# Side-chain recognition in a minibinder for HisH

The target is the bacterial imidazole glycerol phosphate synthase subunit HisH.

Target sequence: MIAIIDYKAGNLASVARAINYLGFECRITHNVKEILDADRVIFPGVGSAGQAMQDLKRMGLDHAIYDLFRSGKPFLGICLGTQIILEESEDNQTVCLGLLPGKVKYLPIPLLSDDGKKLKVPHMGWNQVKLKKLHPVFDGVPPESEFYFVHSCFPAPRDIETIIGTTNHGITFTSVLGERNLLAVQFHPEKSGPPGLTILKNFCLWKVEENKQKKFTSLD

Starting minibinder: PRRLSLDNPDDFMLLEDMLEDMEAMSEIDYDFDEEGEPFSPEWIREWLEEYFSPEDVARILEMLQ

The predicted pose of the binder on its target:
Amino acid sequence: MIAIIDYKAGNLASVARAINYLGFECRITHNVKEILDADRVIFPGVGSAGQAMQDLKRMGLDHAIYDLFRSGKPFLGICLGTQIILEESEDNQTVCLGLLPGKVKYLPIPLLSDDGKKLKVPHMGWNQVKLKKLHPVFDGVPPESEFYFVHSCFPAPRDIETIIGTTNHGITFTSVLGERNLLAVQFHPEKSGPPGLTILKNFCLWKVEENKQKKFTSLD
Amino acid sequence: PRRLSLDNPDDFMLLEDMLEDMEAMSEIDYDFDEEGEPFSPEWIREWLEEYFSPEDVARILEMLQ
């Protein structure tokens, strides 16, 4: 059973619909016990970091999420859920969950393409992800795949080892973060068609490996 | 590039999701957007024109009124 954390941020029906389509069981819930008992967790969201942190704290979900991260259960952050896992956000000067070191920054304005054309903020539309590291959740995803983005801020992790993938929209920013049981994507796989569905399927089947195995499998 | 149609039920559902995303994004602090407001009628029209036909854009803008 997959828990989709409901802290009143974003369209959770789209996430649940995608998971059910793939043949997996999920529950949209803000009940801490149900979340802690789940086999794996999806932490979605769209909108303000400030409002999200207020809602998480009011519901006691901030502590539950920290416990889930520490437990080693597979954990997927989506969009806002990729941002507020860092230490802080420029959005409303918000102190966030602090699961990983780093901060969330605004996209710069004006935002310019390489040829000097003005780009829109928010970044809204389809764009690619350049993978920097192999990750099981991206198995079978073509490198030219496009994903649906909608955001005005981006995660800037301090630990470069957590950067799994990047995207260019005027600047190059981290669009995929990962460490142990945590994977987080700035785009919305649930709204990205076949390549997004492949990511969600791989997440539902993902068996998290120990860090020691990762070090021992690094060959010459 | 992606081309969407209001006559496709999946594209219509995606449009509804995207409009909800726009509404949620309006909660973000605007201090960084002094030169223009995101999601103004003109911003939305220009964005829709990237993905929809002129006929569909006109229909969508009518629905948003």

Every structure and binding effect described here is computed, not measured.

## 1. Variant R2Q, D17V, A24E, F32I

With R2Q, D17V, A24E and F32I, predicted affinity is much lower than for the starting design, which remains the current lead. In binder helix 1, Asp17 hydrogen-bonds to target Asn11 and Ser14 and forms a salt bridge with target Arg17. Valine can do neither, and lies against target Tyr148 and Lys191. The edits at 2, 24 and 32 weaken or remove contacts with target Trp126, Val46, Ile109 and Val121, and the binder shifts. Polar and nonpolar losses probably both contribute.

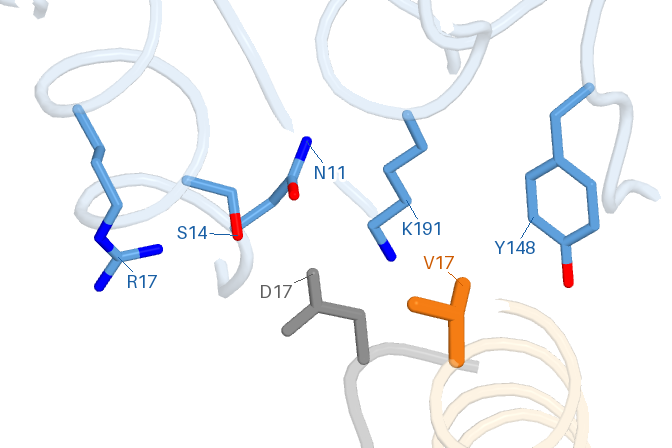
D17V is shown with the old side chain in gray, the new one in orange, and target Asn11, Ser14, Arg17, Tyr148 and Lys191 in blue. Each close-up shows one of several predicted models, with close polar atoms joined by dashes; some don't hold up in repeat predictions, and the text doesn't count them.

## 2. Variant D21E, Y51E

The pair D21E and Y51E is predicted to destabilize the complex greatly. In the current lead, Asp21 of helix 1 hydrogen-bonds to target Tyr148 and pairs with target Lys191, while Tyr51 of helix 2 rests against target Trp126. The variant cannot be placed reliably on the target, so its contacts offer no explanation.

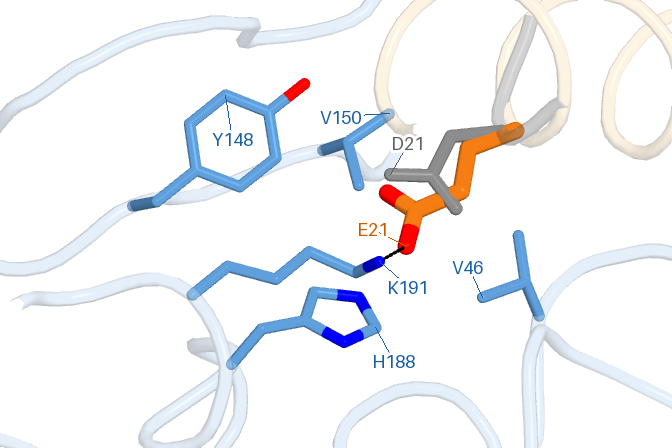
D21E is shown with target Val46, Tyr148, Val150, His188 and Lys191.

## 3. Variant L14I, M18E, E27R, Y51F

Predicted affinity is far lower after L14I, M18E, E27R and Y51F. Binder Met18 lies among target Met124, Trp126 and Tyr148; glutamate leaves this largely nonpolar patch for a salt bridge with target Lys191. Binder positions 2, 14 and 51 also lose target Trp126, and binder Asp21 loses its hydrogen bond to target Tyr148. Uncovering the indole ring plausibly costs more than the new ion pair returns.

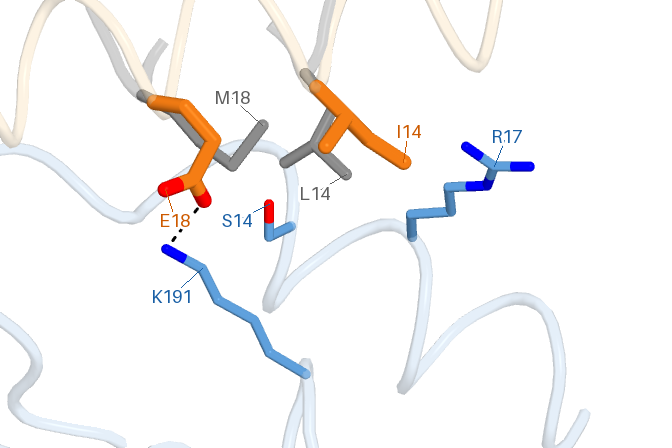
M18E and L14I appear with target Ser14, Arg17 and Lys191, the old binder superimposed on the new pose.

## 4. Variant A24S, D29T

A24S and D29T leave predicted affinity essentially unchanged and are not kept. At binder position 24, the small serine touches target Val46 as alanine does. In the following loop, Thr29 trades a backbone hydrogen bond with target Asp91 for one with Tyr106, and also bonds to target Asn92. The exchange appears roughly even.

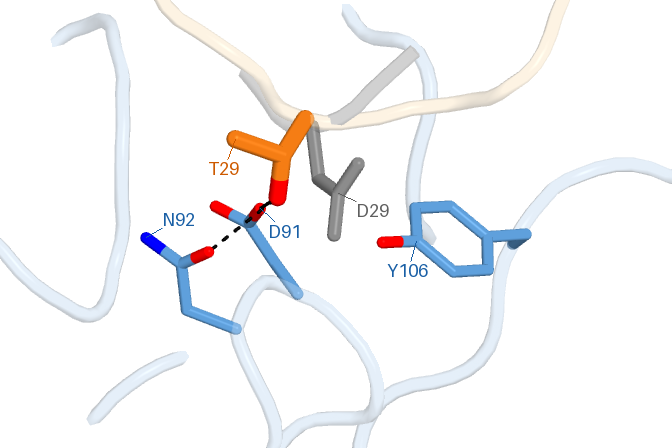
D29T is drawn beside target Asp91, Asn92 and Tyr106.

## 5. Variant M13Q, F32Y

Together, M13Q and F32Y are predicted to stabilize the complex, and this variant becomes the current lead. In the binder loop, Tyr32 keeps the ring contacts with target Ile109 and Val121, reaches target Pro122, and hydrogen-bonds to target Ser152. Binder Gln13 lies against target Arg17 as methionine does, while binder Met18 loses touch with target Met124. Adding a hydroxyl without sacrificing the ring is a plausible benefit, although neither edit is tested alone.

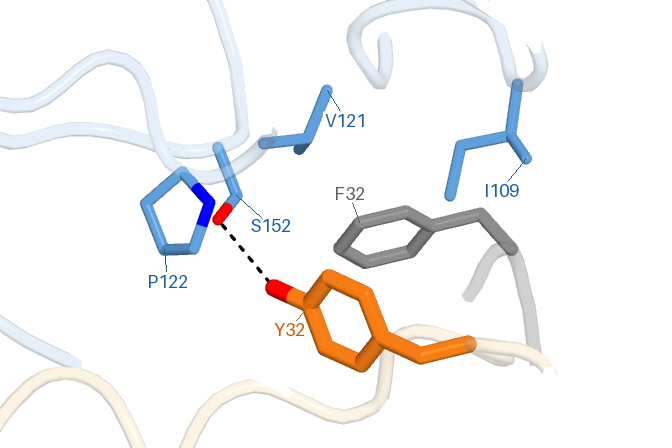
F32Y appears with target Ile109, Val121, Pro122 and Ser152, the old binder overlaid on the new pose.

## 6. Variant F39Y, Y51K

F39Y with Y51K gives lower predicted affinity. Binder loop residue 39 still meets target Pro122, residue 51 still meets target Trp126, and binder Tyr30 gains a contact with target Ser152. The contacts alone do not explain the decline, though a flexible, charged lysine may cover the indole less well than tyrosine.

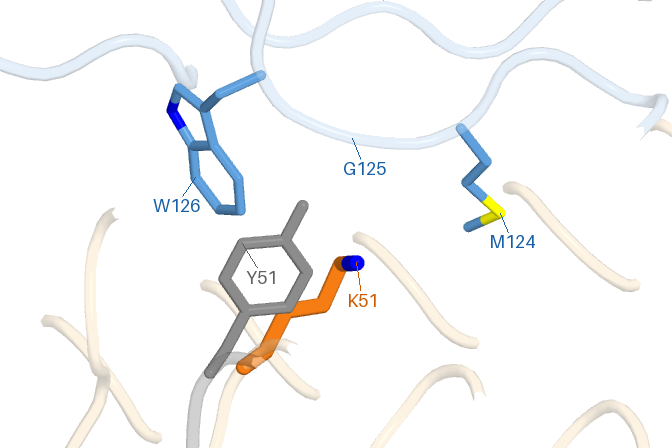
Y51K is shown with target Met124, Gly125 and Trp126.

## 7. Variant M18L, D21E

The helix 1 edits M18L and D21E are predicted to destabilize the complex. Binder Glu21 retains the aspartate's partners, and Leu18 exchanges target Trp126 for Met124. Nearby, binder Asp17 switches its salt bridge from target Arg17 to Lys191, while binder Gln13 loses target Arg17 and binder Glu20 its hydrogen bond to target Asn11. A longer acid or a branched leucine may unsettle its neighbors despite conserving chemical character.

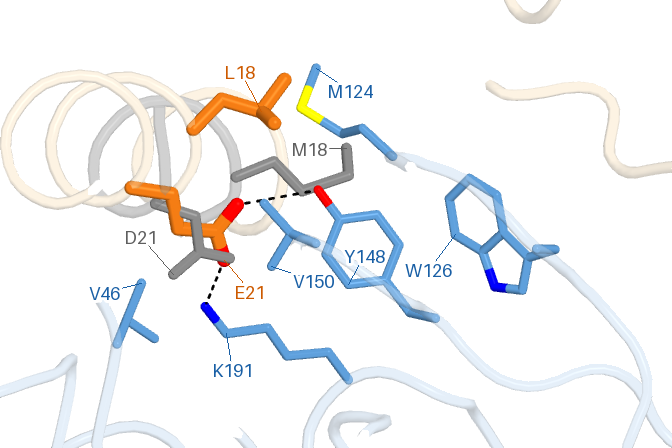
D21E and M18L are drawn among target Met124, Trp126, Tyr148, Val150 and Lys191.

## 8. Variant Q13R, L14P

For Q13R and L14P, predicted affinity is much lower. Binder Arg13 brings a positive charge close to target Arg17. Pro14 keeps leucine's contact with target Trp126 but not Lys191, and lacks the amide hydrogen used in helical hydrogen bonding. Binder Asp17 and Glu20 lose their bonds to target Asn11, and the salt bridge to target Arg17 breaks. Repulsion and distortion of helix 1 are both credible causes.

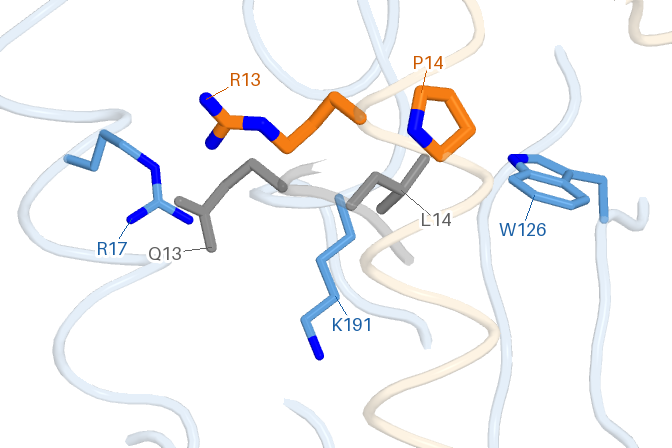
L14P and Q13R are shown with target Arg17, Trp126 and Lys191.

## 9. Variant L14Y, M18L, F39S, E46M

Combining L14Y, M18L, F39S and E46M is predicted to destabilize the complex severely. Binder Tyr14 gains a hydrogen bond to target Trp126, but Leu18 leaves that ring. The short Ser39 gives up phenylalanine's contact with target Pro122, and neutral Met46 in helix 2 stays beside target Lys120 without the salt bridge. Hydrogen bonds to target Asn11 also disappear. These scattered losses seem to outweigh the gains.

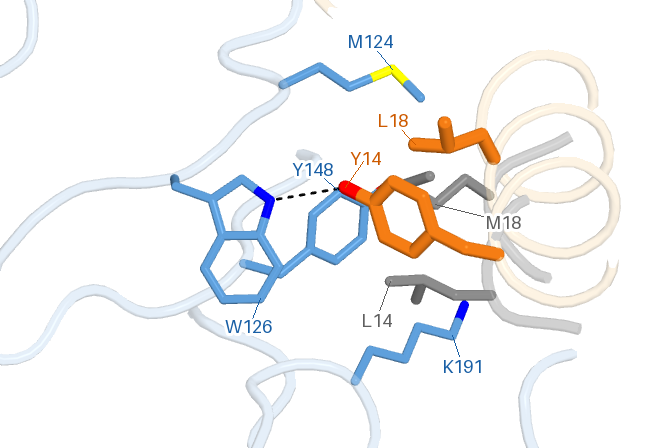
L14Y and M18L appear with target Met124, Trp126, Tyr148 and Lys191.

## 10. Variant W43V, Y51V

Predicted affinity is lower when helix 2 carries W43V and Y51V. Binder Trp43 spans target Lys120 and Met124, whereas valine only grazes the lysine. Val51 still reaches target Trp126, but binder Arg2 and Leu14 no longer do. Valine offers less surface than either aromatic residue and favors helices less; both properties could matter.

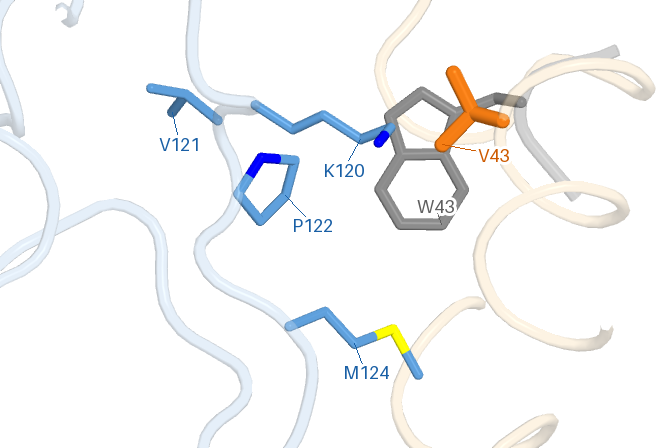
W43V is drawn with target Lys120, Val121, Pro122 and Met124.

## 11. Variant E27K, Y32D, E46L, W47D

E27K, Y32D, E46L and W47D yield far lower predicted affinity. Binder Asp32 abandons the tyrosine's site at target Ile109, Val121 and Pro122, and Lys27 finds no lasting partner. In helix 2, Leu46 forfeits the salt bridge to target Lys120; Asp47 takes it over but loses tryptophan's hydrogen bond to the target Met124 backbone. With the ion pair replaced, the missing rings are reasonable suspects.

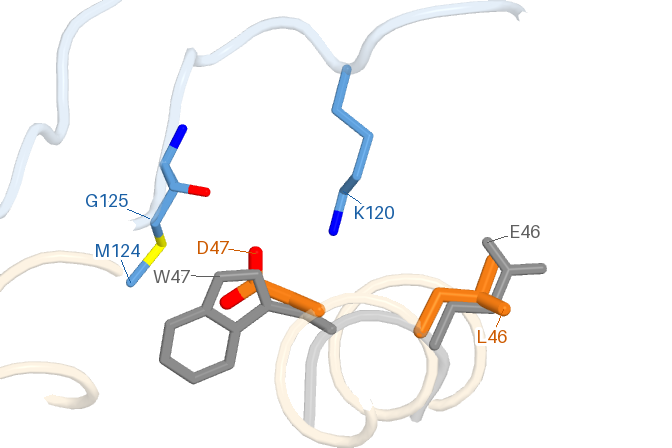
W47D and E46L are shown beside target Lys120, Met124 and Gly125.

## 12. Variant R2P, W47F

Predicted affinity is higher with R2P and W47F, and both join the current lead. Near the binder's N terminus, Pro2 maintains contact with target Trp126. Phe47 stays against target Met124 without the hydrogen bond to its backbone, so that bond appears dispensable here. Binder Tyr51 now touches target Gly125 and hydrogen-bonds to the target Trp126 backbone. Either edit might help the tyrosine settle there.

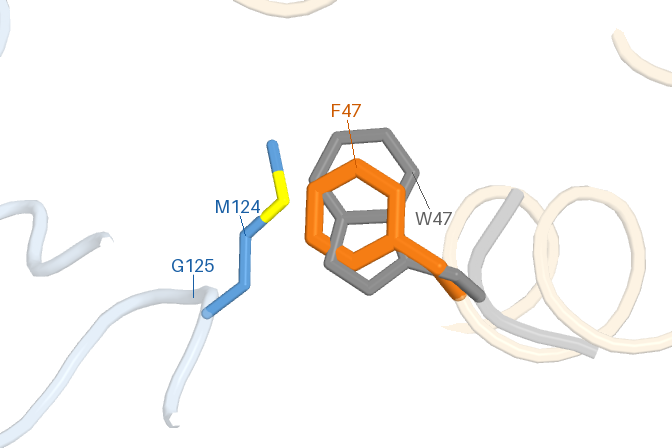
W47F appears with target Met124 and Gly125.

## 13. Variant E20L, M25E, I28V, S40T

The set E20L, M25E, I28V and S40T is predicted to stabilize the complex and is carried forward. In helix 1, Glu25 loses methionine's contact with target Val46, keeps target Pro122, Val150 and His151, and hydrogen-bonds to both backbone and side chain of target Ser152. Binder Leu20 touches target Asn11 without the former hydrogen bond, Val28 preserves contact with target Gly47, and Thr40 has no persistent target partner. A carboxylate well supplied with donors may explain the gain, but its effect is not isolated.

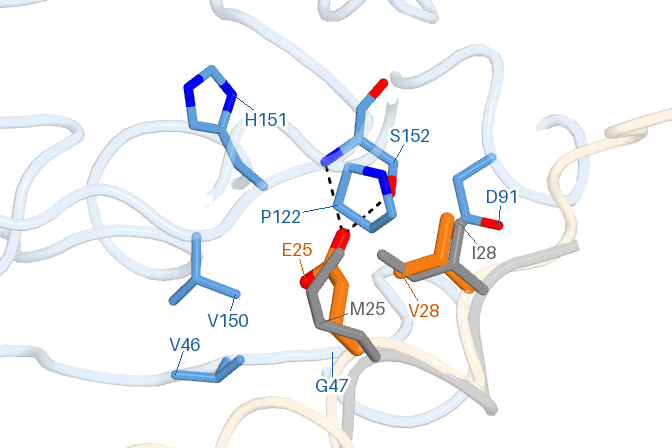
M25E and I28V are drawn among target Val46, Gly47, Pro122, Val150, His151 and Ser152.

## 14. Variant L20Q, Y32E

L20Q and Y32E lower the predicted affinity. In the current lead, Leu20 meets target Asn11 and Tyr32 covers target Val121 and Pro122. Neither replacement stays in contact, and binder Tyr30 loses its packing against target Leu107. Glutamate at 32, like aspartate earlier, seems poorly matched to this nonpolar surface.

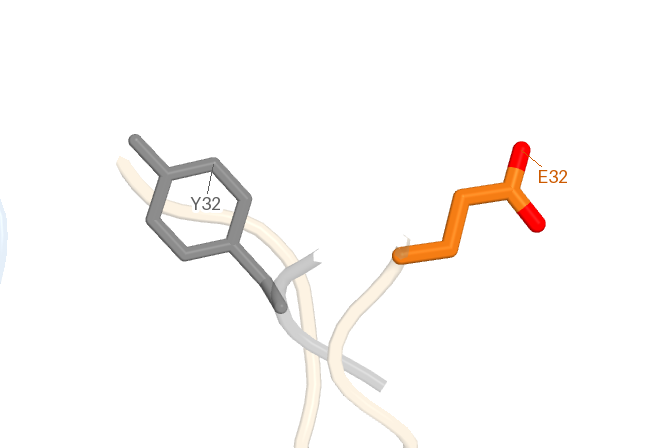
Y32E is shown with the old binder superimposed on the new pose and no target residue near enough to draw.

## 15. Variant V28N, Y32G

The loop edits V28N and Y32G are predicted to destabilize the complex. Binder Val28 sits against target Gly47, whereas asparagine only brushes that area. Gly32 has no side chain to cover target Val121 and Pro122 and may loosen the loop. Since neither edit adds charge, lost packing is a likely contributor.

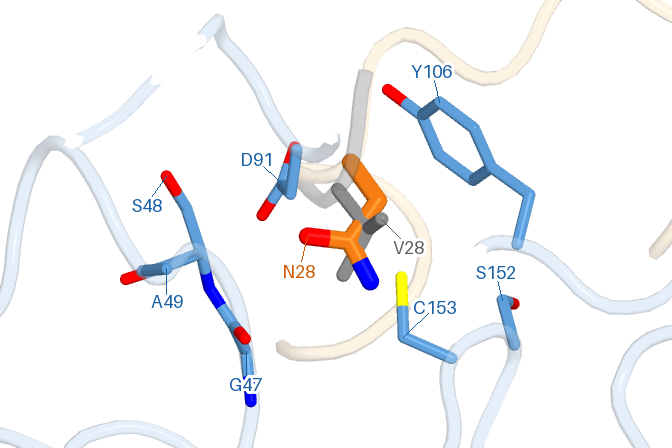
V28N appears with target Gly47, Ser48, Asp91 and Ser152.

## The resulting design and what the predictions favor

Variant 13 is the best overall, with far higher predicted affinity than the start. It carries R2P, M13Q, E20L, M25E, I28V, F32Y, S40T and W47F.

Final sequence: PPRLSLDNPDDFQLLEDMLLDMEAESEVDYDYDEEGEPFTPEWIREFLEEYFSPEDVARILEMLQ

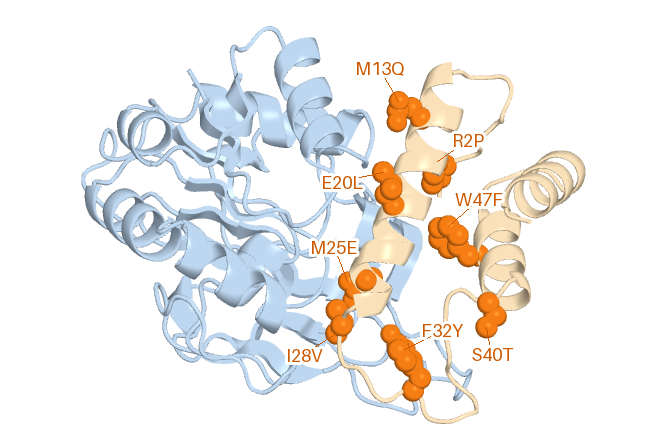
The final complex shows the target in pale blue and the binder in pale orange, with side chains that differ from the start as orange spheres.

Because edits always come in groups, each positional preference is an inference. Along binder helix 1, the predictions favor acids with specific partners: Asp17 for target Asn11 and Arg17, Asp21 for target Tyr148 and Lys191, and Glu25 for target Ser152. They also favor covering target Trp126 with the nonpolar surfaces of binder Pro2, Leu14, Met18 and Tyr51.

Elsewhere the modelled interface relies on rings: binder Tyr30, Tyr32 and Phe39 over target Ile109, Val121 and Pro122, and binder Trp43 and Phe47 against target Met124. The predictions disfavor small or charged replacements for the rings at 32, 39, 43, 47 and 51, a positive charge at 13 together with proline at 14, and new polar bonds gained at the expense of established packing.